Researcher: The target is an anti-sigma factor antagonist from Pseudonocardiaceae, possibly one domain of it. The site spans helices and neighbouring loops, and the binder is an antibody Fv, with heavy (HC) and light (LC) chains each numbered sequentially.

Target sequence: MELVITADRSDDAVIVRAKGEVDLGTVAQLTSALDAACDEASPPLAVVADLGGVTFLASSGLSALVRAHERCEDAGTPLRVIVGNRAVLRGFEVTGLDKLLDIREGE

Starting binder: VH: QVQLVQSGAEVKKPGASVKVSCKAFGYTFEAFMIHWVRQAPGQGLEWVGWILQLLDLANYAQKFQGRVTMTRDTSISTAYMELSRLRSDDTAVYYCARSLSDSITLLELAYWGQGTMVTVSS VL: DIQMTQSPSSVSASVGDRVTIACRASQSIYDYLNWYQQRPGKAPQLLIYAASNLYSGVPSRFSGSGSGTDFTLTINSLQPEDFATYYCQQDGKKPPTFGGGTKLEIK

Modelled complex:
Amino acid sequence: MELVITADRSDDAVIVRAKGEVDLGTVAQLTSALDAACDEASPPLAVVADLGGVTFLASSGLSALVRAHERCEDAGTPLRVIVGNRAVLRGFEVTGLDKLLDIREGE
Amino acid sequence: QVQLVQSGAEVKKPGASVKVSCKAFGYTFEAFMIHWVRQAPGQGLEWVGWILQLLDLANYAQKFQGRVTMTRDTSISTAYMELSRLRSDDTAVYYCARSLSDSITLLELAYWGQGTMVTVSS
Amino acid sequence: DIQMTQSPSSVSASVGDRVTIACRASQSIYDYLNWYQQRPGKAPQLLIYAASNLYSGVPSRFSGSGSGTDFTLTINSLQPEDFATYYCQQDGKKPPTFGGGTKLEIK
């Protein structure tokens, strides 16, 4: 199982892009990138967790996103999560985390 | 080998509470959701709720909301379901179960505990 | 909540027979449908997941089909150990829900 994380920056956001599978074995990469993004995104910048390339999302990945949400909330920066397919979106919906996190479908 | 071992049968009076345990073996306990499903005698299966272990975040079926609490102790790989204000129609076998995969997109229940009979009688 | 209707509620059959059990969802659940077997006094056991995928160790005489709202479990050439109760369950939308069960009895 492989996960590739890239960081990007736009005029209004620090962007963390994930491609592949997020599980216990790979989640540390996502956690580290989200922590760095939240540290970098001083207001008025937002943090975007772009999971458009994620095909498998374990509960450890959800935990990483909730932690990032809490960290960004404490810093006063918005966090947005982008999902790339129905199965991942469904995972957020069935856990109820779509009510905590700002989840958007990408395109 | 994945195994879920539940606590023994309980007999309770109406108005009491019961706490059922589910000890996990053979896998990384906190990485997987635990579901709780019950079955009244002679009846079908009824989902009670689940818990996301890493987040200590539980979701309950609406009919149990306010009476059920699902928790875990990751140090001993054990999940718990506590049901309060028991009534006679809570008499059932209570099962814990784990999904096939740690993916939240796959919720099929591949591994089941042996069940815990809870009898509520006056 | 999504209602899951199983039919028939019971069926009598002989060893060697072919049996078909239907499961209908009150709204589309795509292919998010699982089948379980429960022998008397035992916990349920997973047979089929995602409508048509045979769980590891399940005999090939079991098969599942369907998508959307209409699903079928088929047992070819019944064996004595197949006399049990069968449940469908959707996991496409919160909360997951079970069908009422189909009891398969020896004729």

How do they meet?

Modeller: All structures and binding changes here are computed, not measured. HC CDR2 lies along the target helix carrying S59, S63 and V66. HC CDR3 reaches the target loop around F56 and the helix carrying R90, where LC Y32 and LC D91 also make contact.

Researcher: What does HC S103R do?

Modeller: Predicted affinity decreases sharply. The CDR3 serine rests against target F56, whereas the arginine mutant cannot be placed reliably on the target. A long, positive side chain may fit poorly there, though there are no dependable new contacts to confirm it.

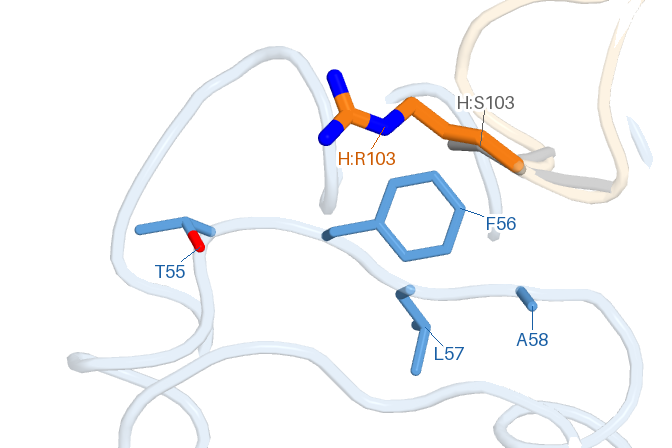
HC S103R beside target T55, F56, L57 and A58, with the old side chain gray, the new one orange and target residues blue. Only one of the repeated predictions is pictured each time, with dashes for its possible hydrogen bonds; the discussion ignores those that don't recur across predictions.

Researcher: And LC G92Y?

Modeller: Predicted affinity is about the same. This CDR3 glycine only grazes target R90 and V94. Tyrosine lies against R90, as aromatic rings often do with arginine, but brings no clear benefit, so the parent sequence stays.

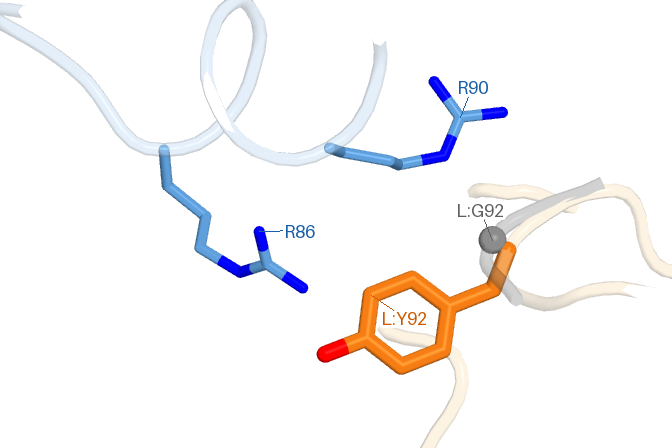
LC G92Y with target R86 and R90.

Researcher: What if LC G92Y comes with LC P95Y, HC A31N and HC S99H?

Modeller: Again, predicted binding hardly changes. In CDR1, HC N31 keeps alanine's contact with target L24 and its backbone hydrogen bond to target S59. LC Y92 touches target R90 and bonds to it through the backbone, while HC 99 and LC 95 make no consistent contact before or after. Nearby, HC I104 trades packing against target L57 for target T95.

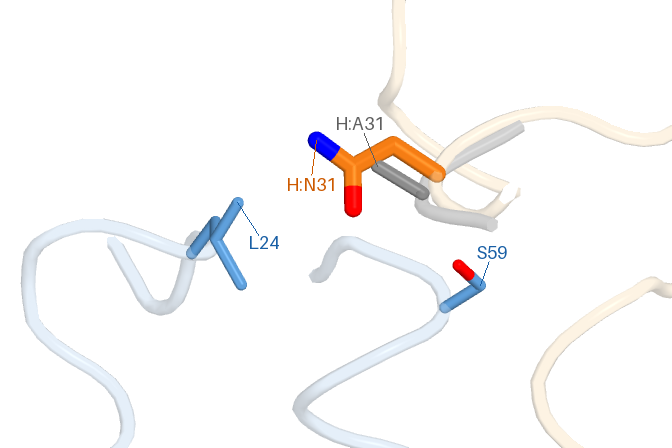
HC A31N with target L24 and S59.

Researcher: How about HC L57I, HC S103D, HC T105G and LC D91E?

Modeller: That mutant is expected to be a weaker binder. HC 57 shifts from target L97 to V66, and HC 103 stays against target F56. Glycine at HC 105 gives up threonine's contacts with target A87 and V88, and LC 91 loses its salt bridge to target R90, although both keep their backbone bonds to R90. Those losses may outweigh contacts gained elsewhere, but no mutation is isolated.

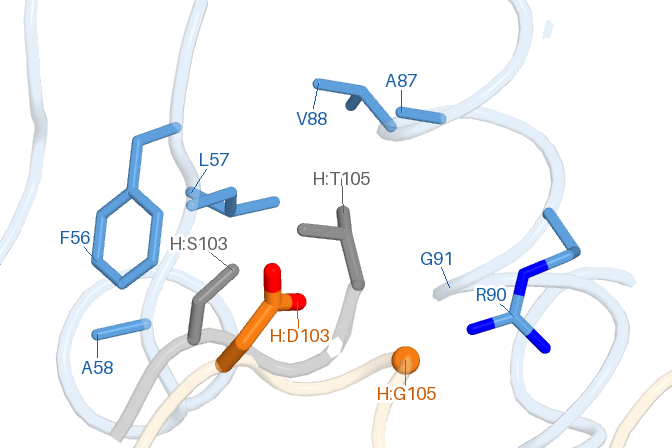
HC T105G and HC S103D with target residues including F56, A87, V88 and R90.

Researcher: What about HC L57I with HC S101G?

Modeller: Predicted affinity is lower. Leucine at HC 57, in CDR2, sits against target L97, which isoleucine scarcely reaches, and HC 101 loses its faint contact with target F56. Branching nearer the backbone may spoil the hydrophobic fit, or glycine may loosen CDR3.

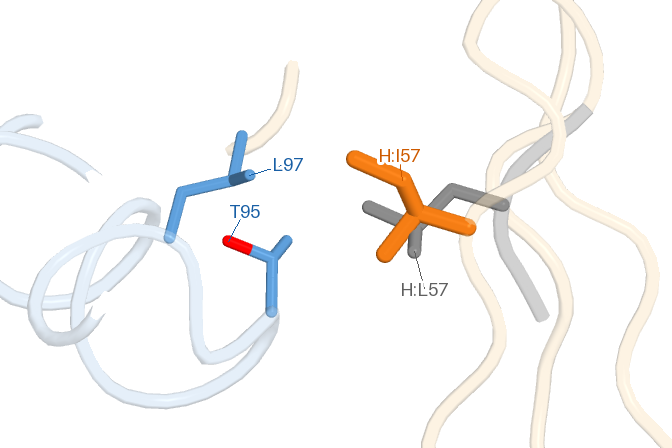
HC L57I with target T95 and L97.

Researcher: And just HC T105G with LC D91E?

Modeller: The pair is predicted to impair binding. The backbone bonds to target R90 survive, but the salt bridge and the contacts with target A87 and V88 disappear again, and HC L107 leaves target V94. Glycine has no side chain to pack, and glutamate's extra length may misplace its charge in this setting. The starting design remains the parent sequence.

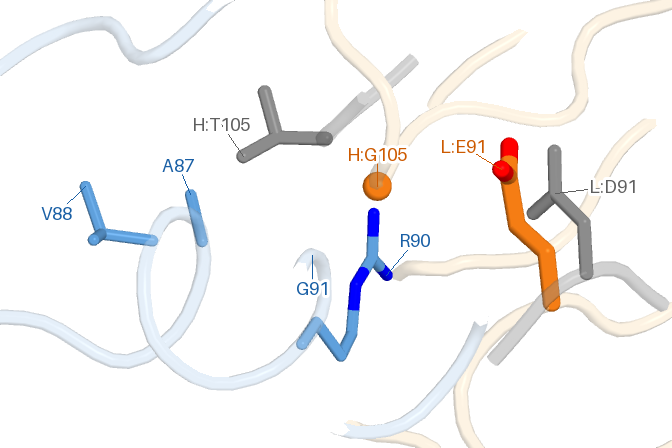
HC T105G and LC D91E with target A87, V88, R90 and G91.

Researcher: What happens with HC L54I?

Modeller: Predicted affinity holds roughly level. Isoleucine keeps this CDR2 leucine's contacts with target S60 and S63 and adds S59, while HC L107 meets target R90. The serine-rich surface seems to accept either aliphatic shape, and the mutation is not carried forward here.

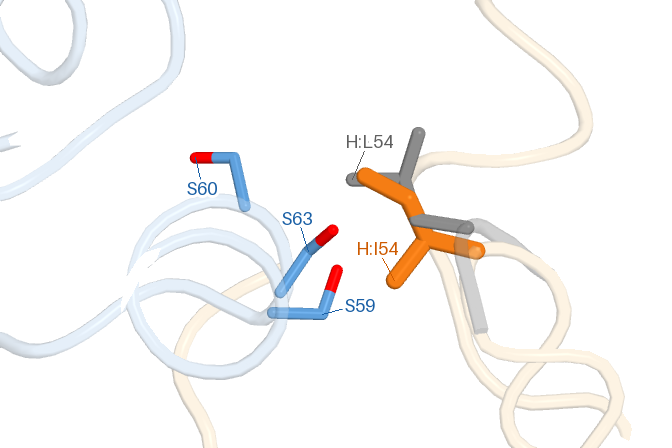
HC L54I with target S59, S60 and S63.

Researcher: And LC Y55H?

Modeller: No appreciable change in binding is predicted. Neither residue at this CDR2 position makes lasting contact with the target, which probably explains the indifference.

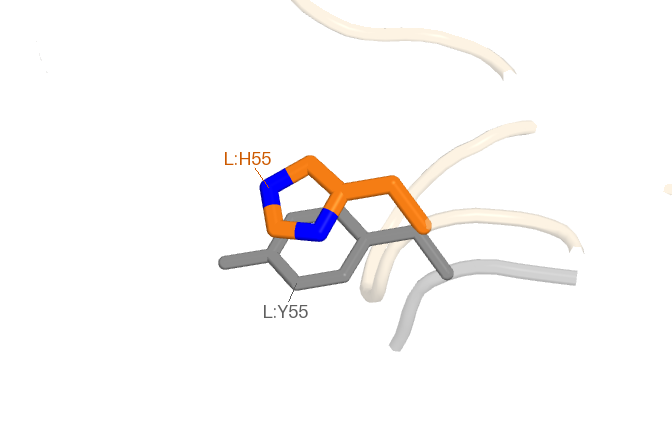
LC Y55H, with no target residue near enough to draw.

Researcher: How does HC L54Y with LC Y32D fare?

Modeller: Predicted affinity decreases. Tyrosine at HC 54 adds target L24 and S59 to leucine's contacts, and aspartate in LC CDR1 replaces the ring lying against target R90 with a salt bridge. Meanwhile, HC I104 loses its main-chain hydrogen bond with target L57. The larger HC residue may shift the fit, or the charge pair may not repay the lost aromatic contact.

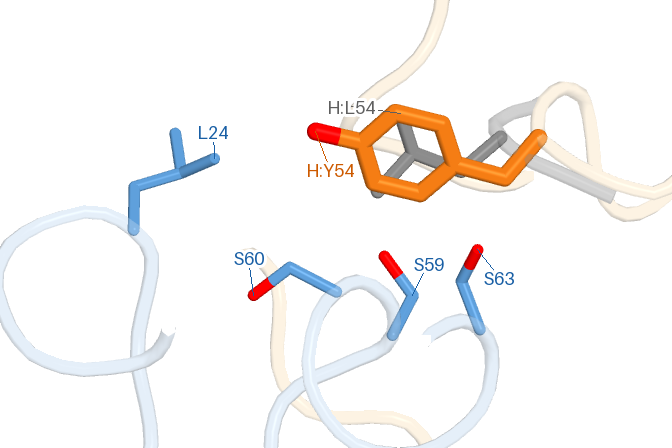
HC L54Y with target L24, S59, S60 and S63.

Researcher: What does HC N59L give?

Modeller: It is expected to bind about as well as the parent sequence, which stays. Asparagine skims target T95, whereas leucine reaches target L97. However, neighbouring HC L57 moves from target L97 to V66, so one leucine may simply be taking over from another.

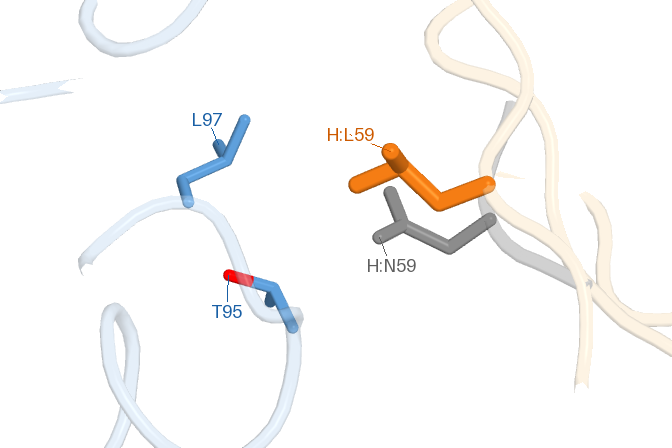
HC N59L near target T95 and L97, with the old binder laid onto the new pose.

Researcher: What about combining HC A31L, HC L54I, HC T105G and LC D91E?

Modeller: Predicted affinity increases, and this mutant becomes the parent sequence. HC L31 retains the target L24 contact and the backbone bond to target S59, which HC I54 now touches too. HC G105 loses target A87 and V88 but keeps its backbone bond to R90. This time LC E91 preserves both the backbone bond and the salt bridge to R90. Elsewhere, LC K94 gains a hydrogen bond to the backbone of target E93, HC D102 leaves target A58, and HC I104 loses its bond with target L57.

Leucine at HC 31 plausibly suits hydrophobic target L24, but it is never examined alone. Since the other mutations were neutral or harmful earlier, the credit belongs to the combination.

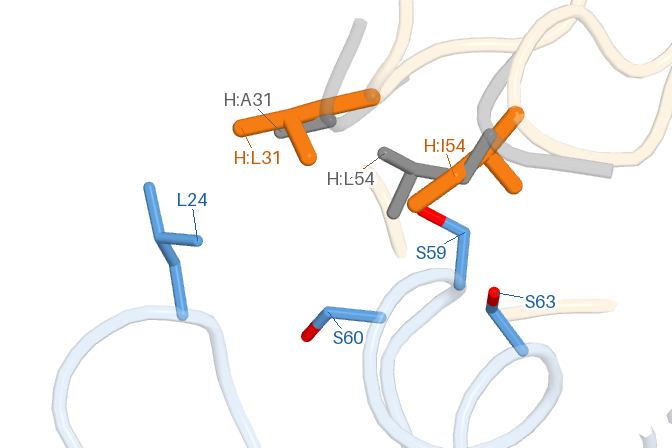
HC L54I and HC A31L with target L24, S59, S60 and S63.

Researcher: From there, what does HC I104P do?

Modeller: It is predicted to improve binding and is kept. Isoleucine touches target S59, L62 and G91; proline holds S59 and L62 and exchanges G91 for A58 and T95. HC L52 also regains target S59. Proline cannot donate a backbone hydrogen bond, but this position's bond with target L57 is already gone, so the ring may stiffen CDR3 at little cost.

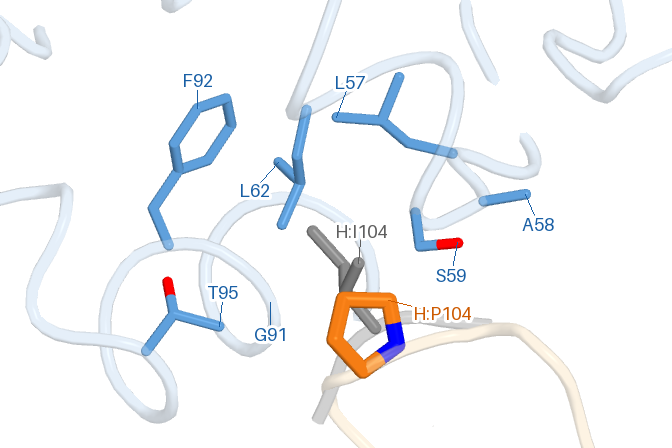
HC I104P with target residues including A58, S59, L62, G91 and T95.

Researcher: And HC S103D by itself?

Modeller: Predicted affinity is higher, so aspartate joins the parent sequence. Both residues lie against target F56, and HC P104 loses target T95, so the contacts don't explain the gain. Aspartate might favor the loop's shape or local electrostatics. Its earlier appearance in a mutant with lower predicted affinity shows why a group's result cannot be assigned to each member.

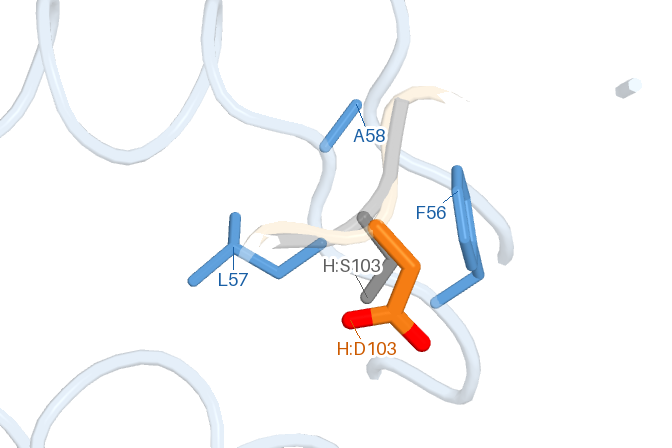
HC S103D with target F56, L57 and A58.

Researcher: What about HC D103F?

Modeller: That is expected to be a much weaker binder, so aspartate stays. Phenylalanine extends beyond target F56 to L57 and A87. HC W50 gains target V94 and LC G92 bonds to target R90, while HC L52 loses target S59. The added contacts don't account for the drop, but together with the arginine result it suggests that bulk here disturbs how the loop sits.

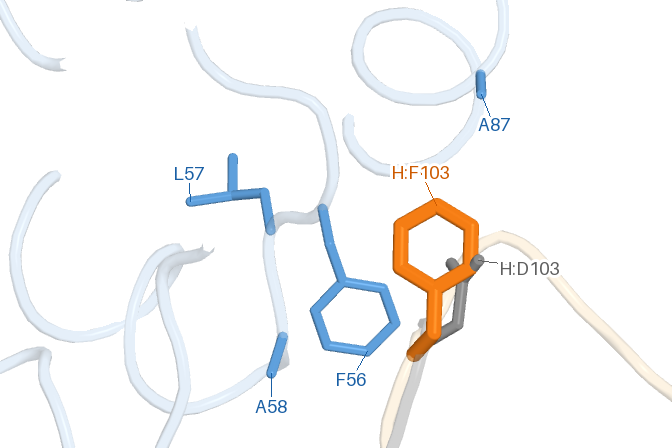
HC D103F with target F56, L57, A58 and A87.

Researcher: How do HC Q53P and LC N53S fare together?

Modeller: Predicted affinity increases, and both are carried forward. Neither CDR2 position contacts the target consistently, before or after, and HC I54 loses target S59, so the contacts offer no explanation. Proline might steady the loop between HC L52 and HC I54, but its effect cannot be separated from the serine's.

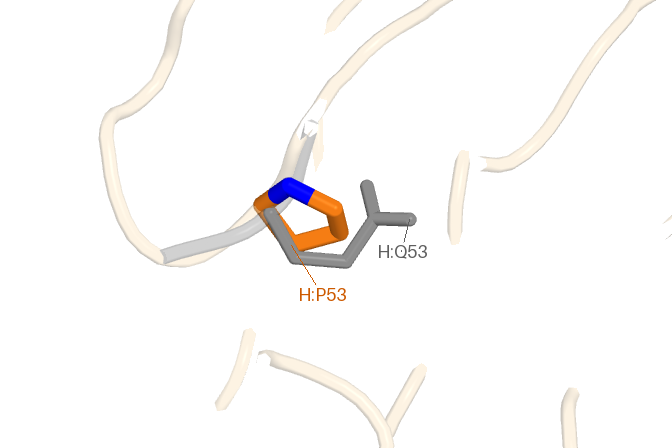
HC Q53P, with no target residue near enough to draw.

Researcher: And HC L52D, HC L55I, HC D103N and LC Y32R?

Modeller: Predicted affinity is far lower. In the parent sequence, HC L52 meets target S59, HC L55 meets target S63 and V66, HC D103 meets target F56, and LC Y32 meets target R90. The mutant has no trustworthy bound arrangement to compare. Burying a charge at HC 52 or setting arginine beside target R90 could be costly, but any of the four mutations may contribute.

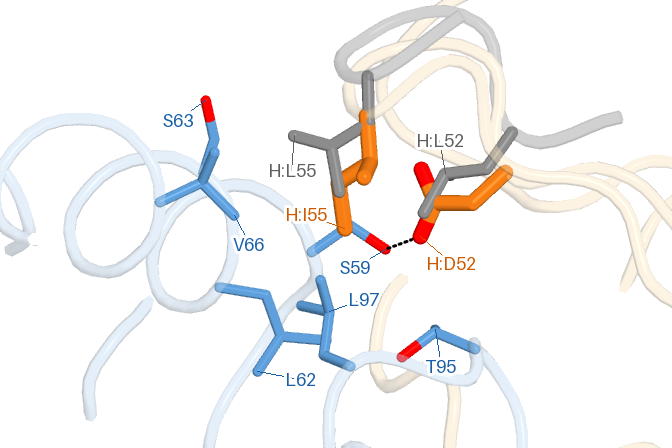
HC L55I and HC L52D with target S59, L62, S63, V66, T95 and L97.

Researcher: Which design comes out best overall?

Modeller: The one carrying HC A31L, Q53P, L54I, S103D, I104P and T105G, with LC N53S and D91E. Its predicted affinity is far higher than the starting design's, and its interface is modelled with confidence.

Final binder: VH: QVQLVQSGAEVKKPGASVKVSCKAFGYTFELFMIHWVRQAPGQGLEWVGWILPILDLANYAQKFQGRVTMTRDTSISTAYMELSRLRSDDTAVYYCARSLSDDPGLLELAYWGQGTMVTVSS VL: DIQMTQSPSSVSASVGDRVTIACRASQSIYDYLNWYQQRPGKAPQLLIYAASSLYSGVPSRFSGSGSGTDFTLTINSLQPEDFATYYCQQEGKKPPTFGGGTKLEIK

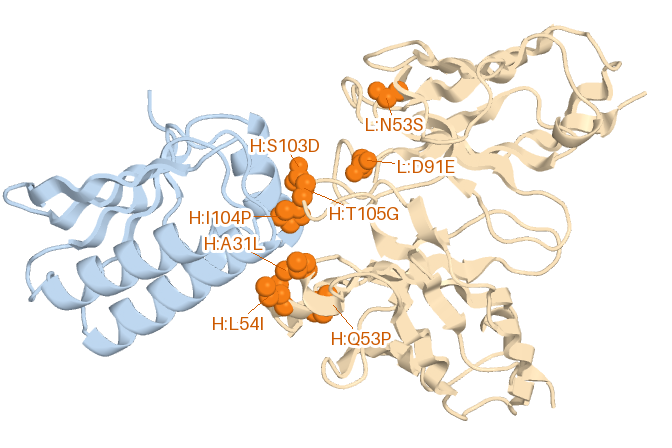
The whole final complex, with the target pale blue, the binder pale orange and side chains that differ from the start as orange spheres.

Researcher: So what does this target want from a binder?

Modeller: The predictions favor a hydrophobic heavy-chain surface: HC L31 against target L24, HC L52, I54 and L55 along the target helix from S59 to V66, and HC W50 and L57 around target T95 and L97.

In HC CDR3 they favor compact residues, with aspartate at 103 beside target F56 and proline at 104 against target A58, S59 and L62. Backbone hydrogen bonds flank these, from HC D102 to target S59 and from HC G105 to target R90. The light chain offers R90 an aromatic ring at LC 32 and an acid at LC 91, while LC K94 meets target E93 and V94. HC G105 and LC E91 are favored only in company with HC L31 and I54.

Above all, the predictions argue against large side chains at HC 103. Less certainly, because those mutations come in groups, they discourage isoleucine at HC 57 and charged residues at HC 52 or LC 32.